# Designing a minibinder for an archaeal helix-turn-helix protein

A histidine sits on this target's opening strand, just ahead of three valines in a row. The target is an HTH crp-type domain-containing protein from a Thermoprotei archaeon, and our 73-residue minibinder starts out with its own strands paired along that stretch. Every structure and outcome here is a computer prediction, with nothing measured at the bench.

Target sequence: MISKDHVVVTIDLHKLGRRLIDSDKVFIRVHELSYELGVSINAAGRILSALERLGYLIKWSRGLYIIRRRTLLNSNLLKNK

Starting binder: QDNTYTVKSIEEEKKGATVTVILKSGKIIKIHKGKVYLVEDGVETELPATETITEDGNTITYTFSFEVEEEEQ

All substitutions are in the binder. Each trial is compared with the working design, the best so far, and only improvements are carried forward.

## 1. What comes of changing glycine 34 to leucine and tyrosine 62 to lysine?

Predicted affinity falls. In its loop, Leu34 gains packing on target Val9, Ile11 and Leu37 but loses glycine's backbone hydrogen bond to target Gly38. On the last strand, Lys62 gives up tyrosine's packing on Val9 and Ile11, and its charge may suit this greasy patch poorly.

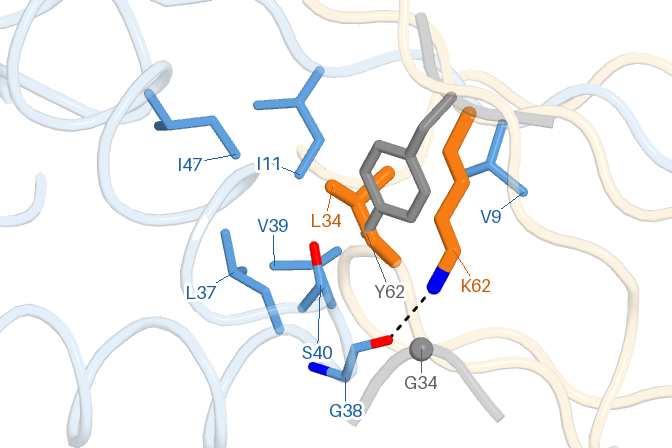
Glycine 34 to leucine and tyrosine 62 to lysine near target Val9, Ile11 and Gly38, with old side chains gray, new ones orange and target residues blue. Here and below, any dashes link polar atoms that lie close in one sampled model; the text follows the consensus of the predictions, so the two can differ.

## 2. How about aspartate 2 to serine and phenylalanine 64 to methionine?

The pair is predicted to be beneficial and enters the working design. On the first strand, Ser2 hydrogen-bonds to the backbone of target Lys4, which aspartate only grazed. Met64, on the last strand, keeps the backbone bond to target Val7. Neither can be credited alone.

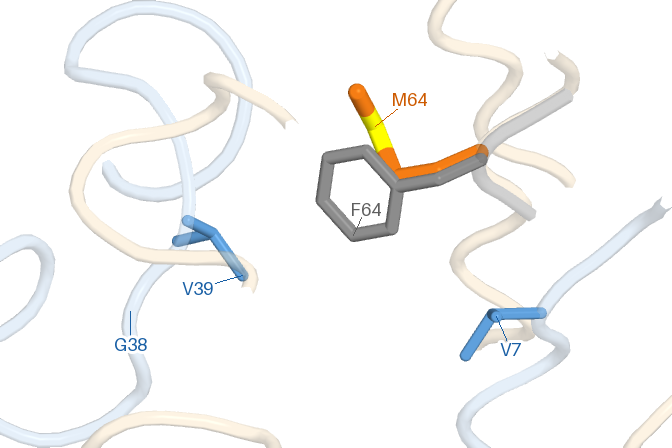
Phenylalanine 64 to methionine beside target Val7, Gly38 and Val39.

## 3. What follows from glutamate 12 to glutamine and glutamate 67 to histidine?

Predicted affinity falls sharply. Loop residue 12 slips from a faint touch on target Arg19 to no steady contact. On the last strand, His67 keeps target Ile2 but loses Lys4. Removing negative charges near basic target residues may be the cost.

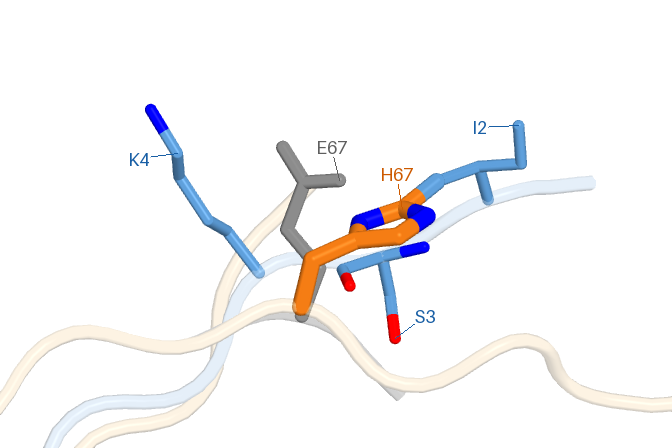
Glutamate 67 to histidine beside target Ile2, Ser3 and Lys4.

## 4. Do glycine 34 to serine and glutamate 72 to isoleucine matter?

They are predicted to be neutral. Ser34 trades the backbone bond with target Gly38 for a hydrogen bond to target Ser40. At the binder's tail, Ile72 rests on target Met1 as glutamate did.

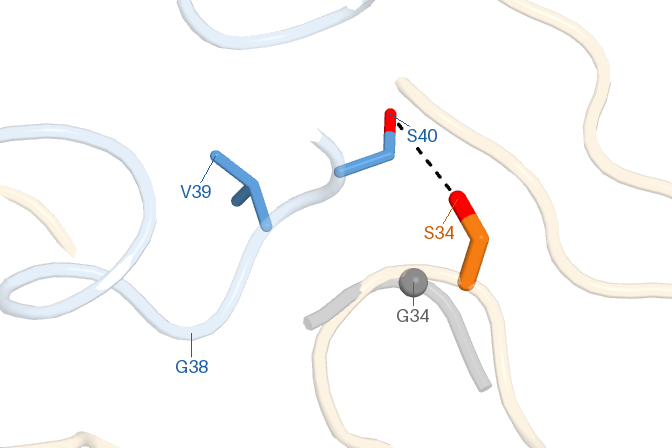
Glycine 34 to serine near target Gly38, Val39 and Ser40.

## 5. What about asparagine 3 to tryptophan and lysine 14 to serine?

By the model, this binder is far less likely to bind. First-strand Asn3 hydrogen-bonded to target Asp5 and His6, whereas Trp3 merely leans on Asp5, and neighboring backbone bonds vanish too. The bulky ring may disrupt strand pairing, though loop residue 14 also loses its light touch on target Arg19 and Glu36.

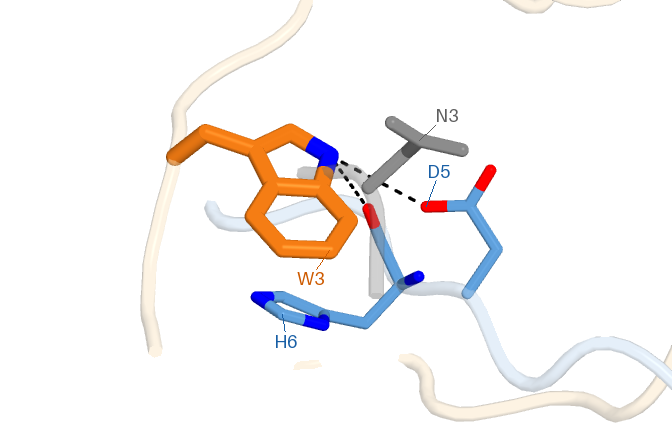
Asparagine 3 to tryptophan near target Asp5 and His6, with the old binder laid onto the new pose.

## 6. What do lysine 8 to proline and isoleucine 53 to valine do?

Predicted affinity holds level. First-strand position 8 only brushes target Thr10 either way. On the sixth strand, the smaller valine still reaches Ala43 and Arg46 on a target helix.

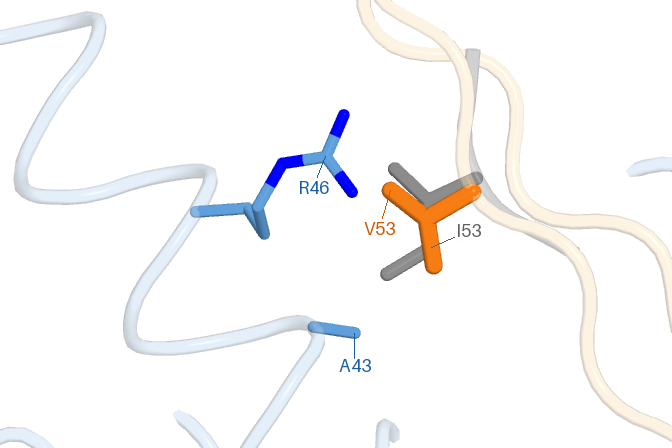
Isoleucine 53 to valine against target Ala43 and Arg46.

## 7. What happens with tyrosine 62 to leucine?

Predicted affinity rises, and leucine joins the working design. The backbone bond to target Val9 stays, while side-chain packing shifts from Val9 to Ile11 and continues on Val39 and Ala43. A flexible hydrocarbon side chain probably fits this nonpolar patch better than a rigid ring with a hydroxyl.

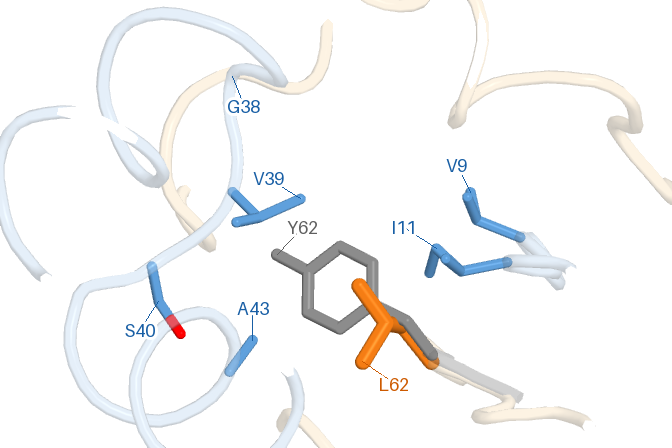
Tyrosine 62 to leucine among target Val9, Ile11, Val39 and Ala43.

## 8. Where do histidine 32 to threonine and leucine 62 to methionine lead?

The predicted effect is neutral. Third-strand position 32 barely reaches target Gly38 in either form. Met62 covers leucine's partners plus target Val9, consistent with a preference for flexible, nonpolar side chains here.

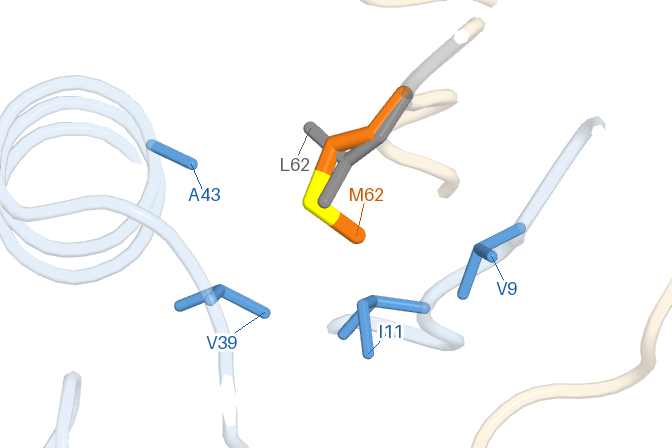
Leucine 62 to methionine among target Val9, Ile11, Val39 and Ala43.

## 9. How do serine 9 to aspartate and methionine 64 to phenylalanine fare?

The model finds binding more likely, so both enter the working design. In the loop after the first strand, Asp9 forms backbone hydrogen bonds with target Thr10, which serine hardly touched, despite nearing the like charge of target Asp12. The restored Phe64 adds packing on target Val9. Either could account for the gain.

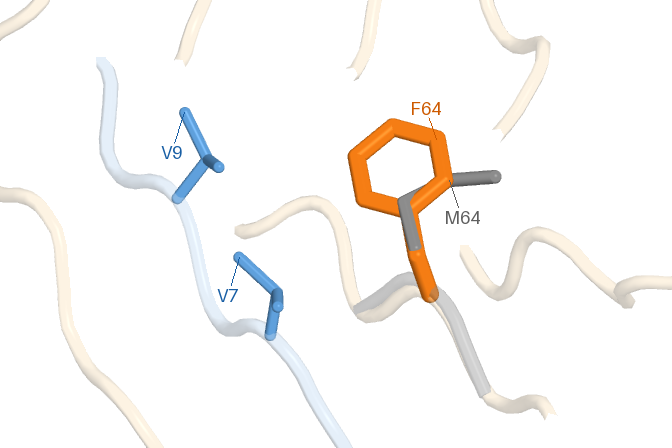
Methionine 64 to phenylalanine beside target Val7 and Val9.

## 10. What is the effect of isoleucine 31 to glutamate and glutamate 67 to glycine?

Together they are predicted to be deleterious. On the third strand, Glu31 abandons isoleucine's hydrophobic contact with target Val7. Gly67 has no side chain to lay on target Ile2 and Lys4, and glycine generally favors strands poorly. Both losses may contribute.

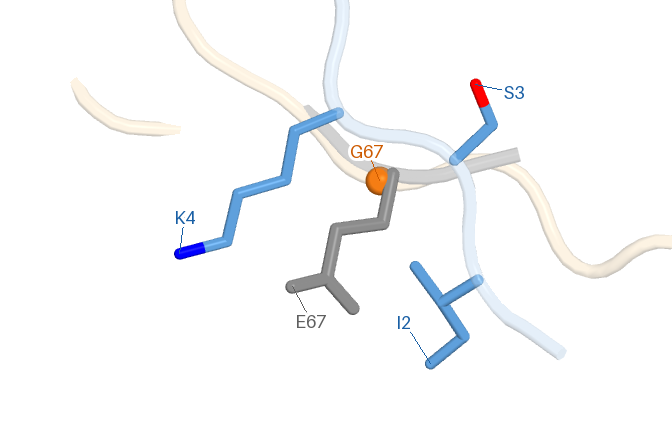
Glutamate 67 to glycine beside target Ile2, Ser3 and Lys4.

## 11. Does glutamate 12 to aspartate make a difference?

Predicted affinity is essentially unchanged. Glu12 now forms a salt bridge with target Lys15, and the shorter aspartate preserves it, suggesting that either acid serves.

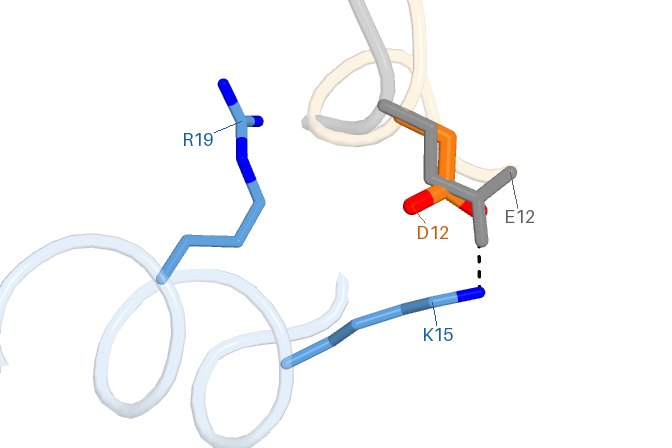
Glutamate 12 to aspartate near target Lys15 and Arg19.

## 12. What of glutamine 1 to aspartate and threonine 61 to leucine?

The binder is about as likely to bind, by the model. At the N-terminus, Asp1 loses packing on target Ser3 but retains the backbone bond to target Lys4. Last-strand Leu61 settles on target Val8, which threonine only skimmed, with no net benefit.

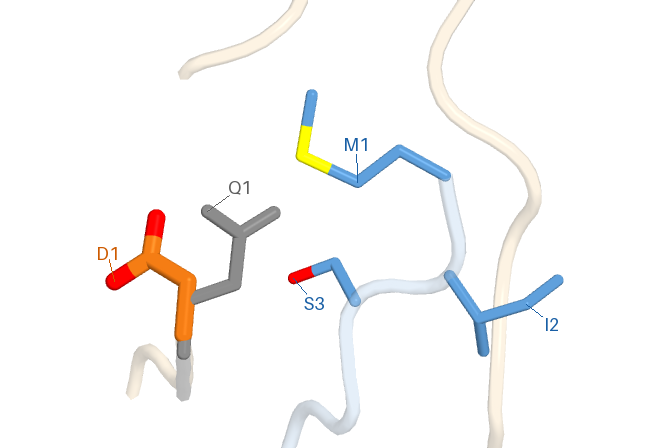
Glutamine 1 to aspartate near target Met1, Ile2 and Ser3.

## 13. What does isoleucine 31 to phenylalanine do?

Predicted affinity drops. Phe31 still touches target Val7, but binder Asp9 loses its hydrogen bonds to target Thr10. The larger ring may nudge the pairing out of place.

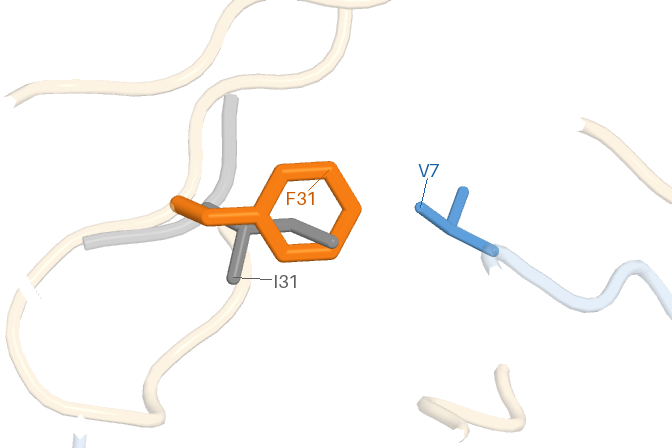
Isoleucine 31 to phenylalanine against target Val7.

## 14. How do lysine 33 to leucine and lysine 35 to alanine turn out?

They come out neutral in the prediction. Loop residue Leu33 keeps lysine's contacts with target Tyr35 and Gly38, so the charge seems dispensable. Fourth-strand position 35 has no lasting contact either way.

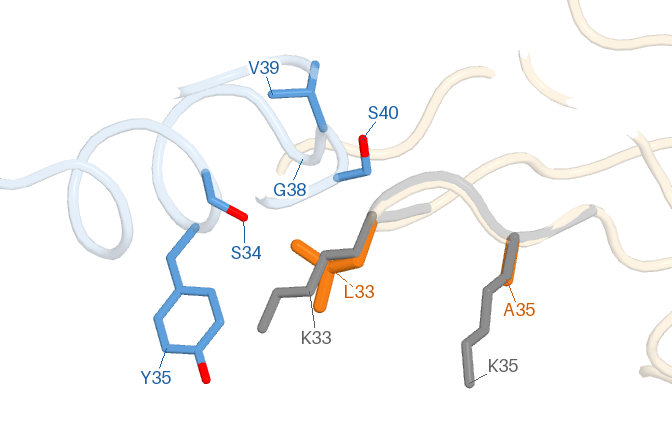
Lysine 33 to leucine and lysine 35 to alanine near target Tyr35 and Gly38.

## 15. And glutamate 72 to aspartate?

Predicted affinity barely moves. The shorter side chain nearly lets go of target Met1, so this tail contact probably contributes little.

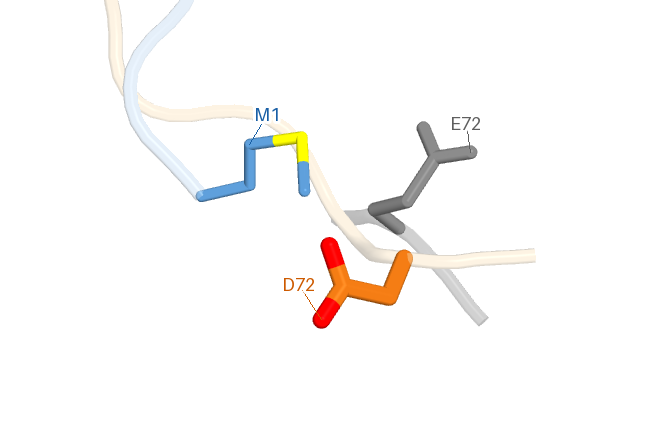
Glutamate 72 to aspartate near target Met1.

## 16. What results from glutamine 1 to proline and glutamate 11 to valine?

The model sees no real change. Pro1 keeps glutamine's contacts and adds target Met1. In the loop, Val11 still lies on target Lys15 and Leu16, shedding both a hydrogen bond and a charge clash with target Asp12, which may cancel out.

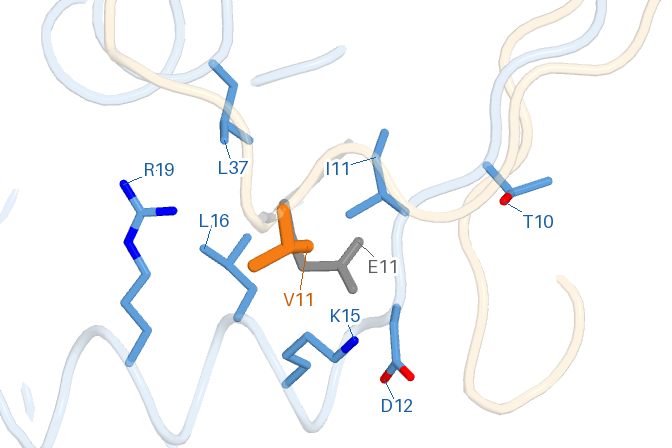
Glutamate 11 to valine near target Asp12, Lys15, Leu16 and Arg19.

## 17. How about tyrosine 5 to methionine and serine 65 to asparagine?

The pair is predicted to be strongly deleterious. First-strand Tyr5 lay on target Asp5 and made backbone bonds to target His6 and Val8, all of which Met5 loses. On the last strand, Asn65 drops serine's hydrogen bond to His6. Nearby backbone bonds also go, suggesting that the shared sheet loosens.

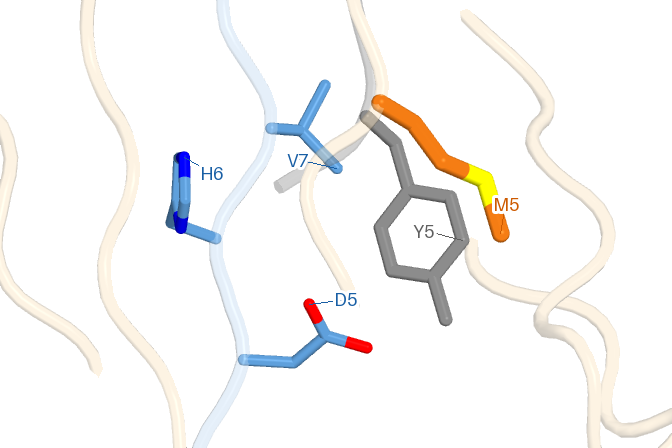
Tyrosine 5 to methionine beside target Asp5, His6 and Val7.

## 18. What comes of glutamate 55 to tyrosine?

Predicted affinity stays about the same. This sixth-strand residue exchanges salt bridges with target Arg46 and Arg53 for packing on target Leu13, Ala50 and Arg53, apparently an even trade.

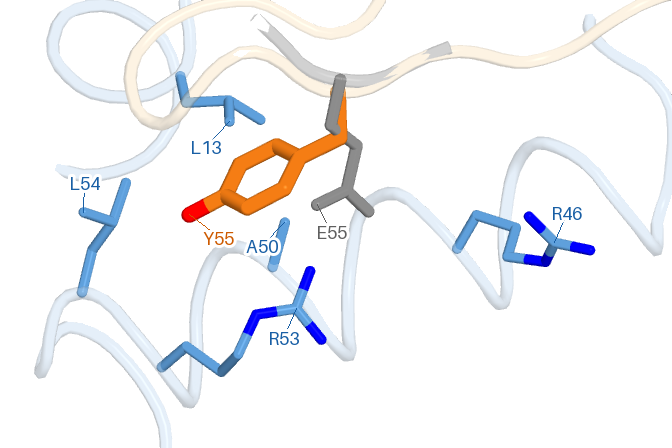
Glutamate 55 to tyrosine near target Leu13, Arg46, Ala50 and Arg53.

## What does this target want from a binder?

The best design is the one from trial 9, which differs from the start at Ser2, Asp9 and Leu62. The model is confident in its interface and rates it far more likely to bind than the starting binder.

Final binder: QSNTYTVKDIEEEKKGATVTVILKSGKIIKIHKGKVYLVEDGVETELPATETITEDGNTITLTFSFEVEEEEQ

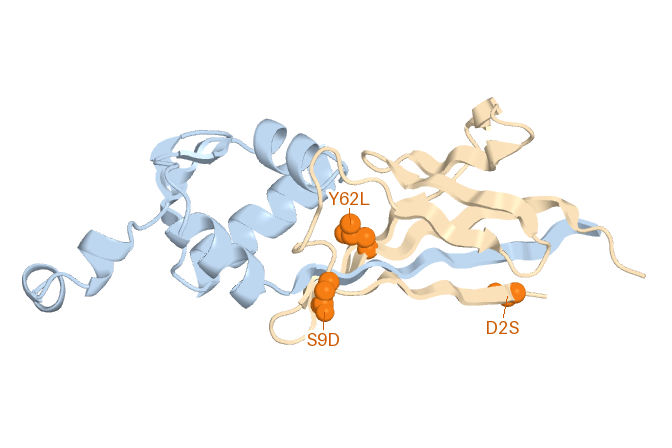
The final complex, with the target pale blue, the binder pale orange and side chains that differ from the start as orange spheres.

The predictions favor gripping the target's opening strand from both sides, through backbone hydrogen bonds from the binder's first and last strands. Around target Asp5 and His6, they favor keeping binder Asn3, Tyr5 and Ser65, and they support Ser2 and Asp9 at either end of the first strand. The evidence for all of these comes from paired substitutions.

Target Val7, Val9, Ile11, Val39 and Ala43 form a nonpolar surface where fit appears to matter. The model prefers leucine at binder position 62, with methionine a plausible alternative, along with isoleucine at 31 and, less certainly, phenylalanine at 64. It also favors keeping an acid at binder position 12, near target Lys15, and glutamate at 67, near target Lys4. Binder positions 1, 33, 55 and 72 look tolerant.

The clearest thing to avoid is phenylalanine at 31. Charges at 31 or 62, tryptophan at 3, methionine at 5 and histidine or glycine at 67 are also suspect, since each appears in a pair that lowers predicted affinity.